Here is our target, a branched-chain amino acid ABC transporter from Neisseria zoodegmatis, or possibly one domain of it: MLNSEQYQTALQQIEALISHLRQHQSTDCALAEKEDALLIRLADWKTDLKPGNHKAIAEIGRYYQQLILSGGQA

And here is the nanobody we start from: QVQLQESGGGLVEAGGSLRLSCLGSGLILSLIIMGWFRQAPGKEREFVASIGSKGGGTNYADSVKGRFTISRDNAKNTVYLQMSSLKPEDTAVYYCAGLLRYGVLVWGQGTQVTVSS

Co-folded model of the target and the binder:
Amino acid sequence: MLNSEQYQTALQQIEALISHLRQHQSTDCALAEKEDALLIRLADWKTDLKPGNHKAIAEIGRYYQQLILSGGQA
Amino acid sequence: QVQLQESGGGLVEAGGSLRLSCLGSGLILSLIIMGWFRQAPGKEREFVASIGSKGGGTNYADSVKGRFTISRDNAKNTVYLQMSSLKPEDTAVYYCAGLLRYGVLVWGQGTQVTVSS
């Protein structure tokens, strides 16, 4: 049962993603639209994410993989 | 004093349309990322649509793409959500949110949308 670990990891990933997006804004309009949407979604999750929201936890992890671990391709 | 006020919710038959409005006071909505979220009973709050700051583009959740349109009227300091082809699963309280400089959201009080079949 790793639910609590996955949730705590997602909380850390939210903070990292917000920090990354605020410091690394794209100049491509299409990417900027997606980044704006992700920023406002991350801000919502920061205060509202619950341990049982497995879909959101997985989605956050995928963004972290794509933007932080894979060098910034969104 | 920063406030967002939603209006335009109500009861509508499936296939119908509604336009939600979000009026800002104490805050210039064209300068920030704005969004609509919704929450149905017993469900998590979910993203619906966003509009970027100053000339920014729009983005939509897949469940509403092609049916909903977010827009703004800068002269009225208002953001809209035009909803068309409404379905019973669109039934929810709809919230307007603005992303402040600190990474904190300001929220409206919500407006109920009920879609009957």

The site is mostly one helix of the target. The binder's Ile33, Phe37, Phe47 and Leu105 gather around target Ile40, while its Leu99 rests on target Leu39. Target Asp44 forms a salt bridge with binder Arg45 and also meets binder Trp107, so the framework works alongside the CDR loops. Numbering is sequential along each chain, with no antibody scheme.

Every structure and binding change here is computed, a model's judgment of the interface rather than a measurement. Each candidate is compared with the best design so far, the parent sequence.

We begin with binder Ser53 to Glu in CDR2 and Arg101 to Leu in CDR3. The serine grazes target Asp36, and the arginine has no steady partner. Our model estimates that the pair greatly diminishes binding. It cannot place this candidate confidently. A glutamate near Asp36 might be repelled, but either substitution could be responsible.

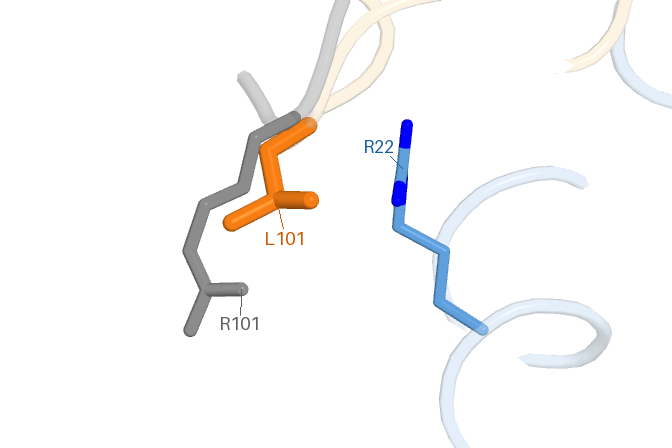
Binder Arg101 to Leu is laid onto the parent's pose near target Arg22, with the old side chain gray, the new one orange and the target blue. Dashes in these pictures mark polar contacts in a single prediction; the description keeps to bonds found in a majority of the models.

Next is binder Ile32 to Pro, at a CDR1 position with no lasting target contact. So here's the deal with this candidate: it is predicted to bind far worse. Proline finds no partner either, but binder Ser50 leaves target Ala37, while binder Glu44 and Arg45 pick up target Lys50 and Asp48. Proline restricts the backbone and may distort the loop carrying Ile33.

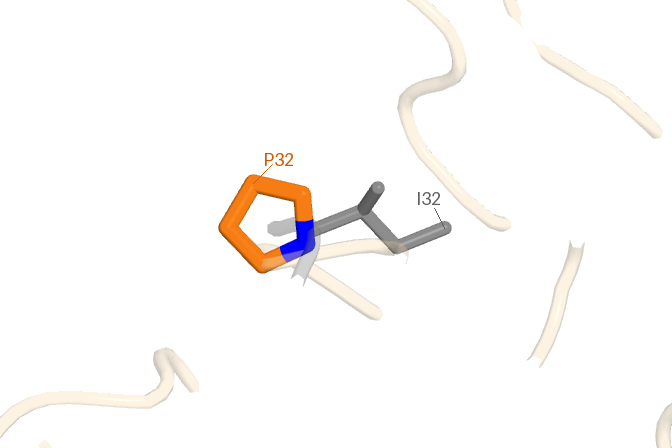
Binder Ile32 to Pro is shown with no target residue close enough to draw.

Now take binder Gly35 to Glu and Leu99 to Trp. The glycine, in CDR1, brushes target Ile40, and the leucine, in CDR3, lies against target Leu39. Built into the parent sequence, these substitutions are expected to loosen binding severely. No reliable pose emerges. Both add bulk near the hydrophobic center, and one adds charge, so either could obstruct it.

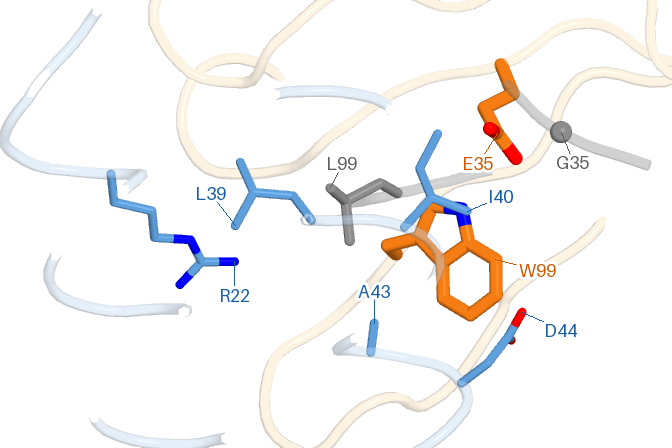
Binder Leu99 to Trp and Gly35 to Glu appear with target Arg22, Leu39, Ile40, Ala43 and Asp44.

What about binder Leu99 to Phe alone, changing that same partner of target Leu39? We can mark this one as probably a far worse binder, by prediction. Yet the ring reaches target Leu39, Ile40 and Ala43, and the backbone of binder Tyr102 gains a hydrogen bond to target Lys46. These contacts don't explain the loss. Perhaps a rigid aromatic ring fits here less comfortably than leucine.

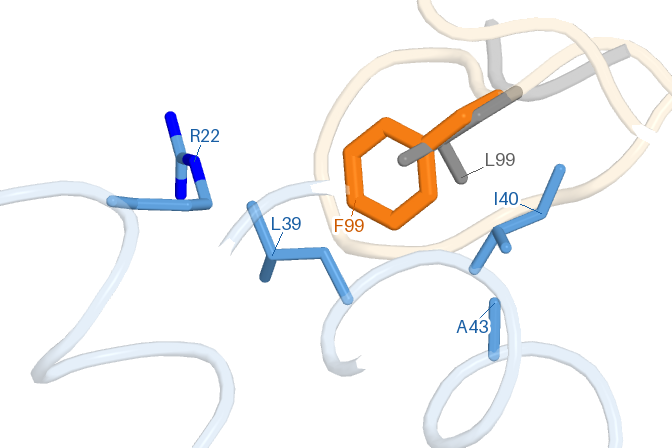
Binder Leu99 to Phe is drawn with target Arg22, Leu39, Ile40 and Ala43.

The next candidate pairs binder Ser50 to Arg with Arg101 to Gln. Ser50, in CDR2, sits against target Ala37, while Arg101 has no regular contact. The model suggests that this leaves affinity far lower than before. The binder's placement becomes uncertain. A long arginine may not fit where serine meets the helix, though the two substitutions aren't separated.

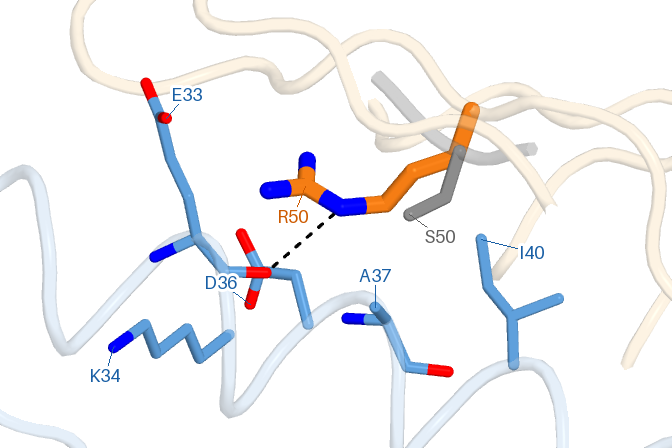
Binder Ser50 to Arg is shown with target Glu33, Lys34, Asp36, Ala37 and Ile40.

Then come binder Met34 to Lys in CDR1 and Thr58 to Asn in CDR2, where the old residues only skim target Ile40 and Glu33, respectively. Our model estimates that binding falls sharply. It settles on no convincing complex. This methionine usually points into a nanobody's core, so a buried charge is one plausible cause.

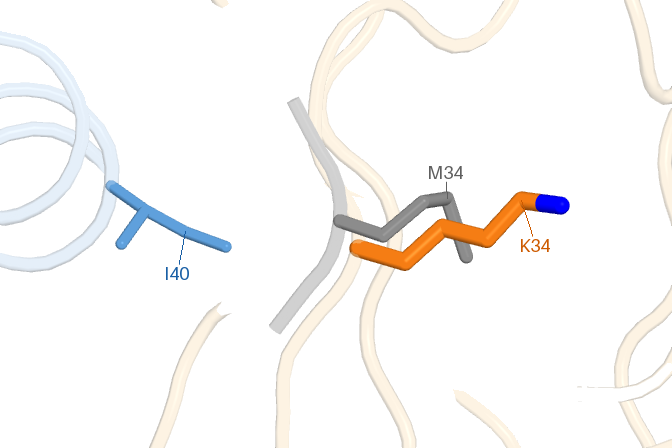
Binder Met34 to Lys appears beside target Ile40.

Consider binder Thr58 to Leu with Leu105 to Pro. The threonine just reaches target Glu33, whereas Leu105, in CDR3, covers target Ile40, Ala43 and Asp44. Here's the deal with this pair: predicted binding is much worse. There is no dependable pose to inspect, but proline could both remove packing and bend the backbone.

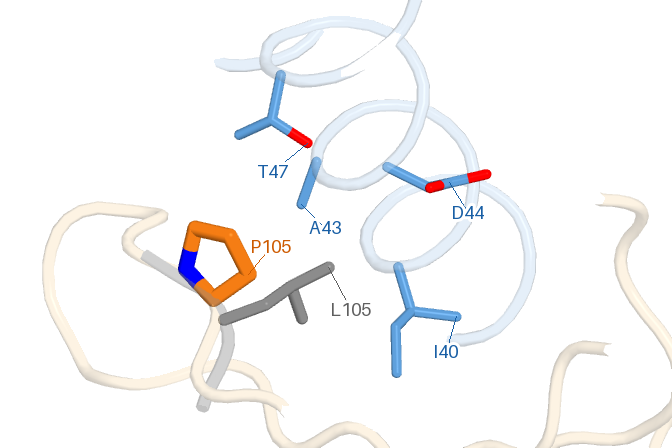
Binder Leu105 to Pro is drawn with target Ile40, Ala43, Asp44 and Thr47.

Staying in CDR3, we have binder Gly103 to Asn and Leu105 to His. The glycine grazes target Ala43, and the leucine spans target Ile40, Ala43 and Asp44. Introduced into the parent sequence, the pair loosens modelled binding. Asn103 meets target Ile18 and Lys46, while His105 trades target Ile40 for Thr47. Binder Arg45 adds a salt bridge to target Asp48, and binder Phe47 reaches target Ala37. Lost hydrophobic cover on Ile40 may outweigh those gains.

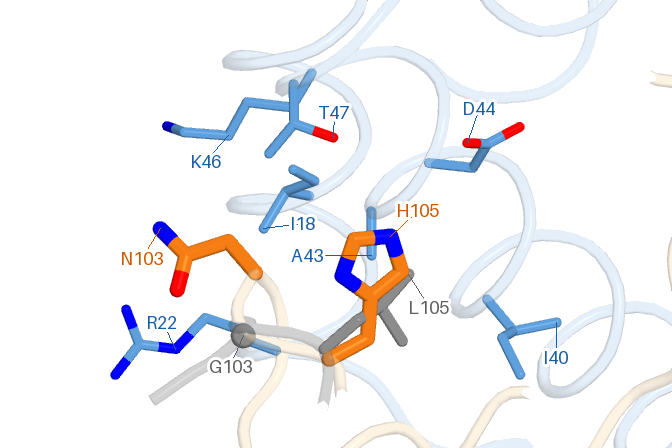
Binder Leu105 to His and Gly103 to Asn appear with target residues including Ile18, Ile40, Lys46 and Thr47.

Still working from the starting design, we take binder Gly55 to Arg with Gly103 to Asn. Gly55, in CDR2, has no stable contact, and Gly103 lightly touches target Ala43. The prediction reads: probably a better binder. Arg55 leans on target Cys29, and Asn103 lies against target Ile18 and hydrogen-bonds to target Arg22. The pair seems to widen the interface while sparing its center, though neither can take sole credit. This becomes the parent sequence.

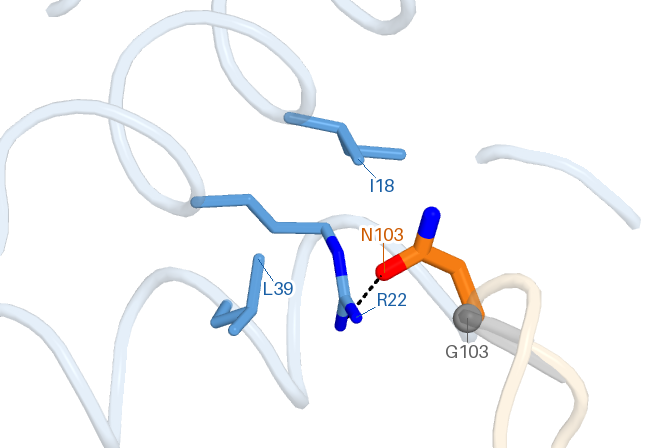
Binder Gly103 to Asn is shown with target Ile18, Arg22 and Leu39.

From there, binder Asn103 to Asp changes the residue touching target Ile18 and Arg22. The model suggests that affinity stays about where it was. Aspartate keeps Ile18 and exchanges the hydrogen bond for a salt bridge with target Lys46, while binder Tyr102 picks up target Arg22 and Gln25. One polar arrangement apparently stands in for another. The parent sequence keeps asparagine.

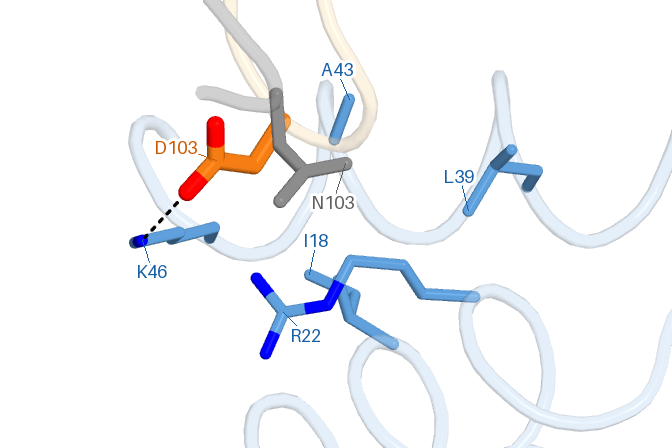
Binder Asn103 to Asp is drawn with target Ile18, Arg22, Leu39, Ala43 and Lys46.

Back in CDR2, binder Ser53 to Met replaces a residue in faint contact with target Asp36. Our model estimates that this diminishes binding. Methionine finds no steady partner, and binder Ser50 loses target Ala37, although binder Glu44 gains target Asn53. The larger side chain may nudge the loop off the helix.

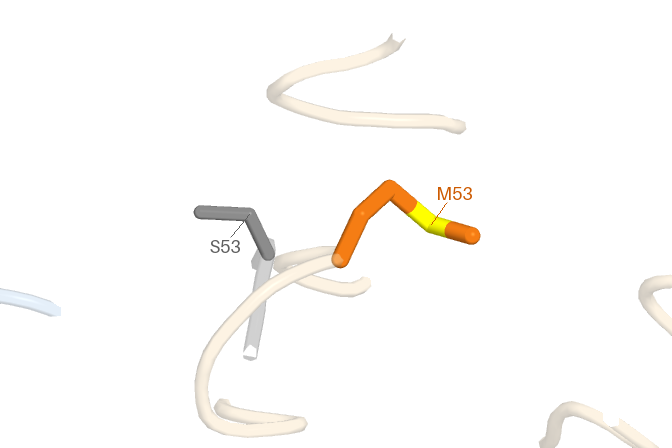
Binder Ser53 to Met appears with no target residue near enough to draw.

Now for binder Gly35 to Ser and Thr58 to Ile, at positions that brush target Ile40 and Glu33, respectively. So here's the story with this candidate: it is expected to bind far worse. Ser35 presses on Ile40, and Ile58 stays marginal. Meanwhile binder Phe37 loses Ile40, and binder Ser50 loses target Ala37. Even a small side chain at 35 may act as a wedge, though Ile58 could contribute.

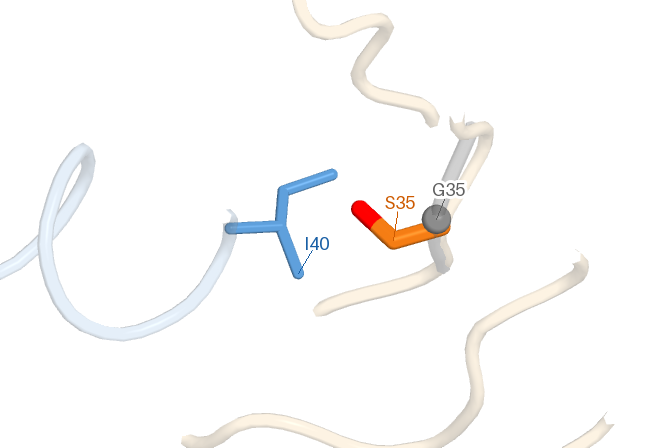
Binder Gly35 to Ser is shown beside target Ile40.

Next, binder Leu105 to His comes alone, replacing the leucine over target Ile40, Ala43 and Asp44. Placed in the parent sequence, it drastically loosens predicted binding. Histidine keeps only Ala43, and binder Arg55 loses target Cys29. This isolates the histidine, whose flat, polar ring is probably a poor match for Ile40.

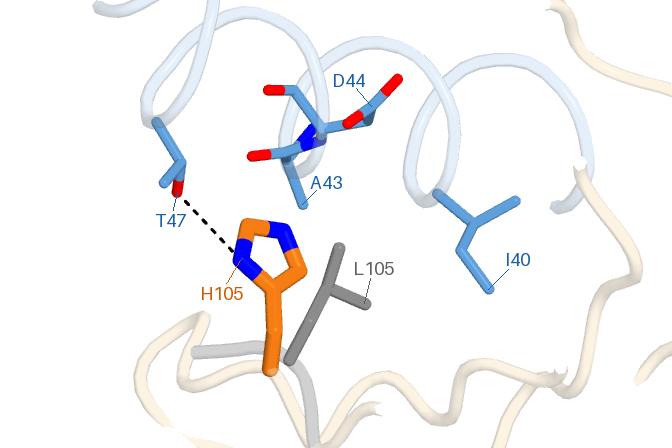
Binder Leu105 to His appears with target Ile40, Ala43, Asp44 and Thr47.

Binder Leu105 to Gln puts a more flexible side chain opposite those same three target residues. Our note from the model: probably a much worse binder. Glutamine touches Ala43 and hydrogen-bonds to the backbone of Ile40. That bond apparently cannot repay the lost packing and the cost of taking an amide out of water.

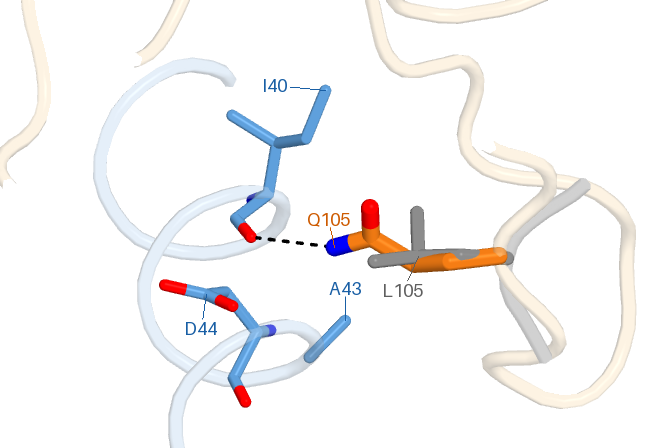
Binder Leu105 to Gln is drawn with target Ile40, Ala43 and Asp44.

Nearby in CDR3 is binder Tyr102 to Ser. In the parent sequence, this tyrosine has no consistent target contact. The model suggests that the substitution leaves affinity higher than before. Serine has no partner either, but the backbone of binder Leu100 now hydrogen-bonds to target Arg22, while binder Arg55 lets go of target Cys29. The benefit looks indirect, with a smaller residue perhaps letting the loop settle. We carry Ser102 forward.

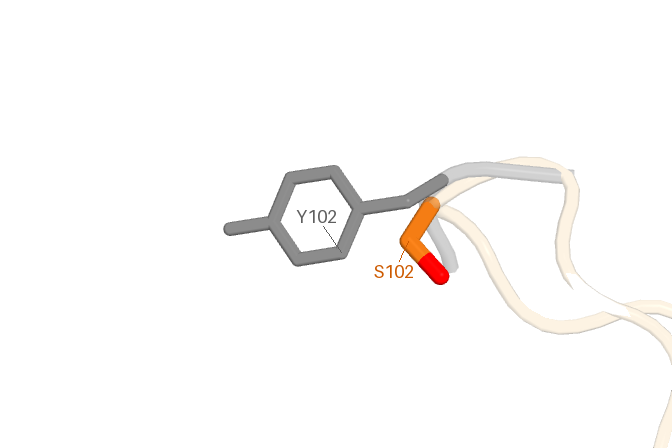
Binder Tyr102 to Ser is shown with no target residue within drawing distance.

Then we have binder Gly35 to Leu, where the glycine skims target Ile40. Our model estimates that this greatly diminishes binding. It finds no trustworthy pose. Leucine would suit Ile40 chemically, so lack of room is the likelier problem, consistent with the glutamate and serine candidates.

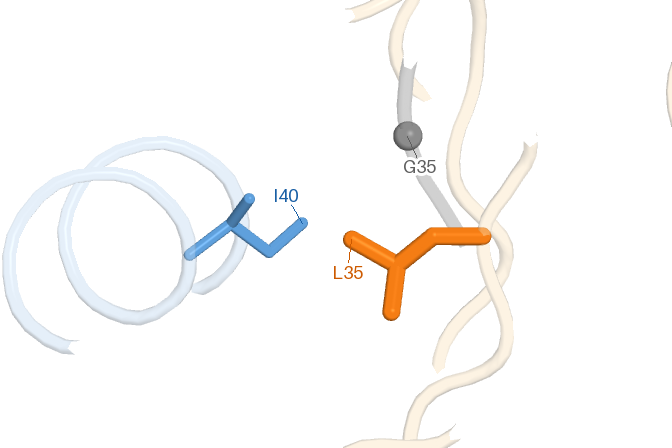
Binder Gly35 to Leu appears next to target Ile40.

Now take binder Arg55 to Lys and Leu100 to Val. Arg55 currently has no steady partner, and Leu100 holds target Arg22 through its backbone. Here's the deal with these two: the candidate is predicted to bind worse. Lys55 only grazes target Cys29, and Val100 lacks the hydrogen bond. Valine branches close to the backbone and may reorient it, though the lysine could also matter.

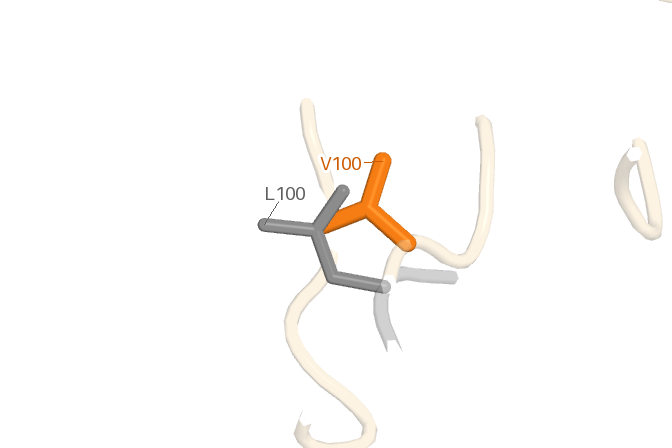
Binder Leu100 to Val is drawn without target residues, as none lies close enough.

The best design overall therefore carries Gly55 to Arg, Tyr102 to Ser and Gly103 to Asn. Its interface is confidently modelled, and it is predicted to bind far better than the start. Here is its sequence: QVQLQESGGGLVEAGGSLRLSCLGSGLILSLIIMGWFRQAPGKEREFVASIGSKRGGTNYADSVKGRFTISRDNAKNTVYLQMSSLKPEDTAVYYCAGLLRSNVLVWGQGTQVTVSS

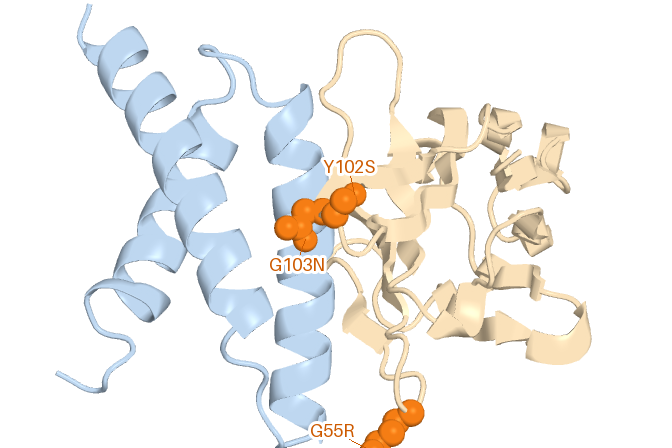
The whole final complex shows the target in pale blue and the binder in pale orange, with binder Arg55, Ser102 and Asn103 as orange spheres.

So what does this target want? The predictions favor a close hydrophobic fit around target Leu39, Ile40 and Ala43, supplied by binder Ile33, Phe37, Phe47, Leu99 and Leu105, with glycine at 35 leaving room. Binder Arg45 and Trp107 give target Asp44 a positive partner and a packing surface, while the compact, polar Ser50 and Asn59 meet target Ala37.

At the edge, they favor a CDR3 that reaches target Ile18 and Arg22, with asparagine or aspartate at binder position 103, a small serine at 102, and Leu100 offering its backbone. Binder Arg55 is retained, but its own value is unresolved.

And they advise against aromatic rings at binder position 99, polar residues at 105, proline at 32 or 105, and added bulk at 35, 53 and possibly 50. In these models, extra contacts do not make up for disturbing the center, and the gains come from around its rim.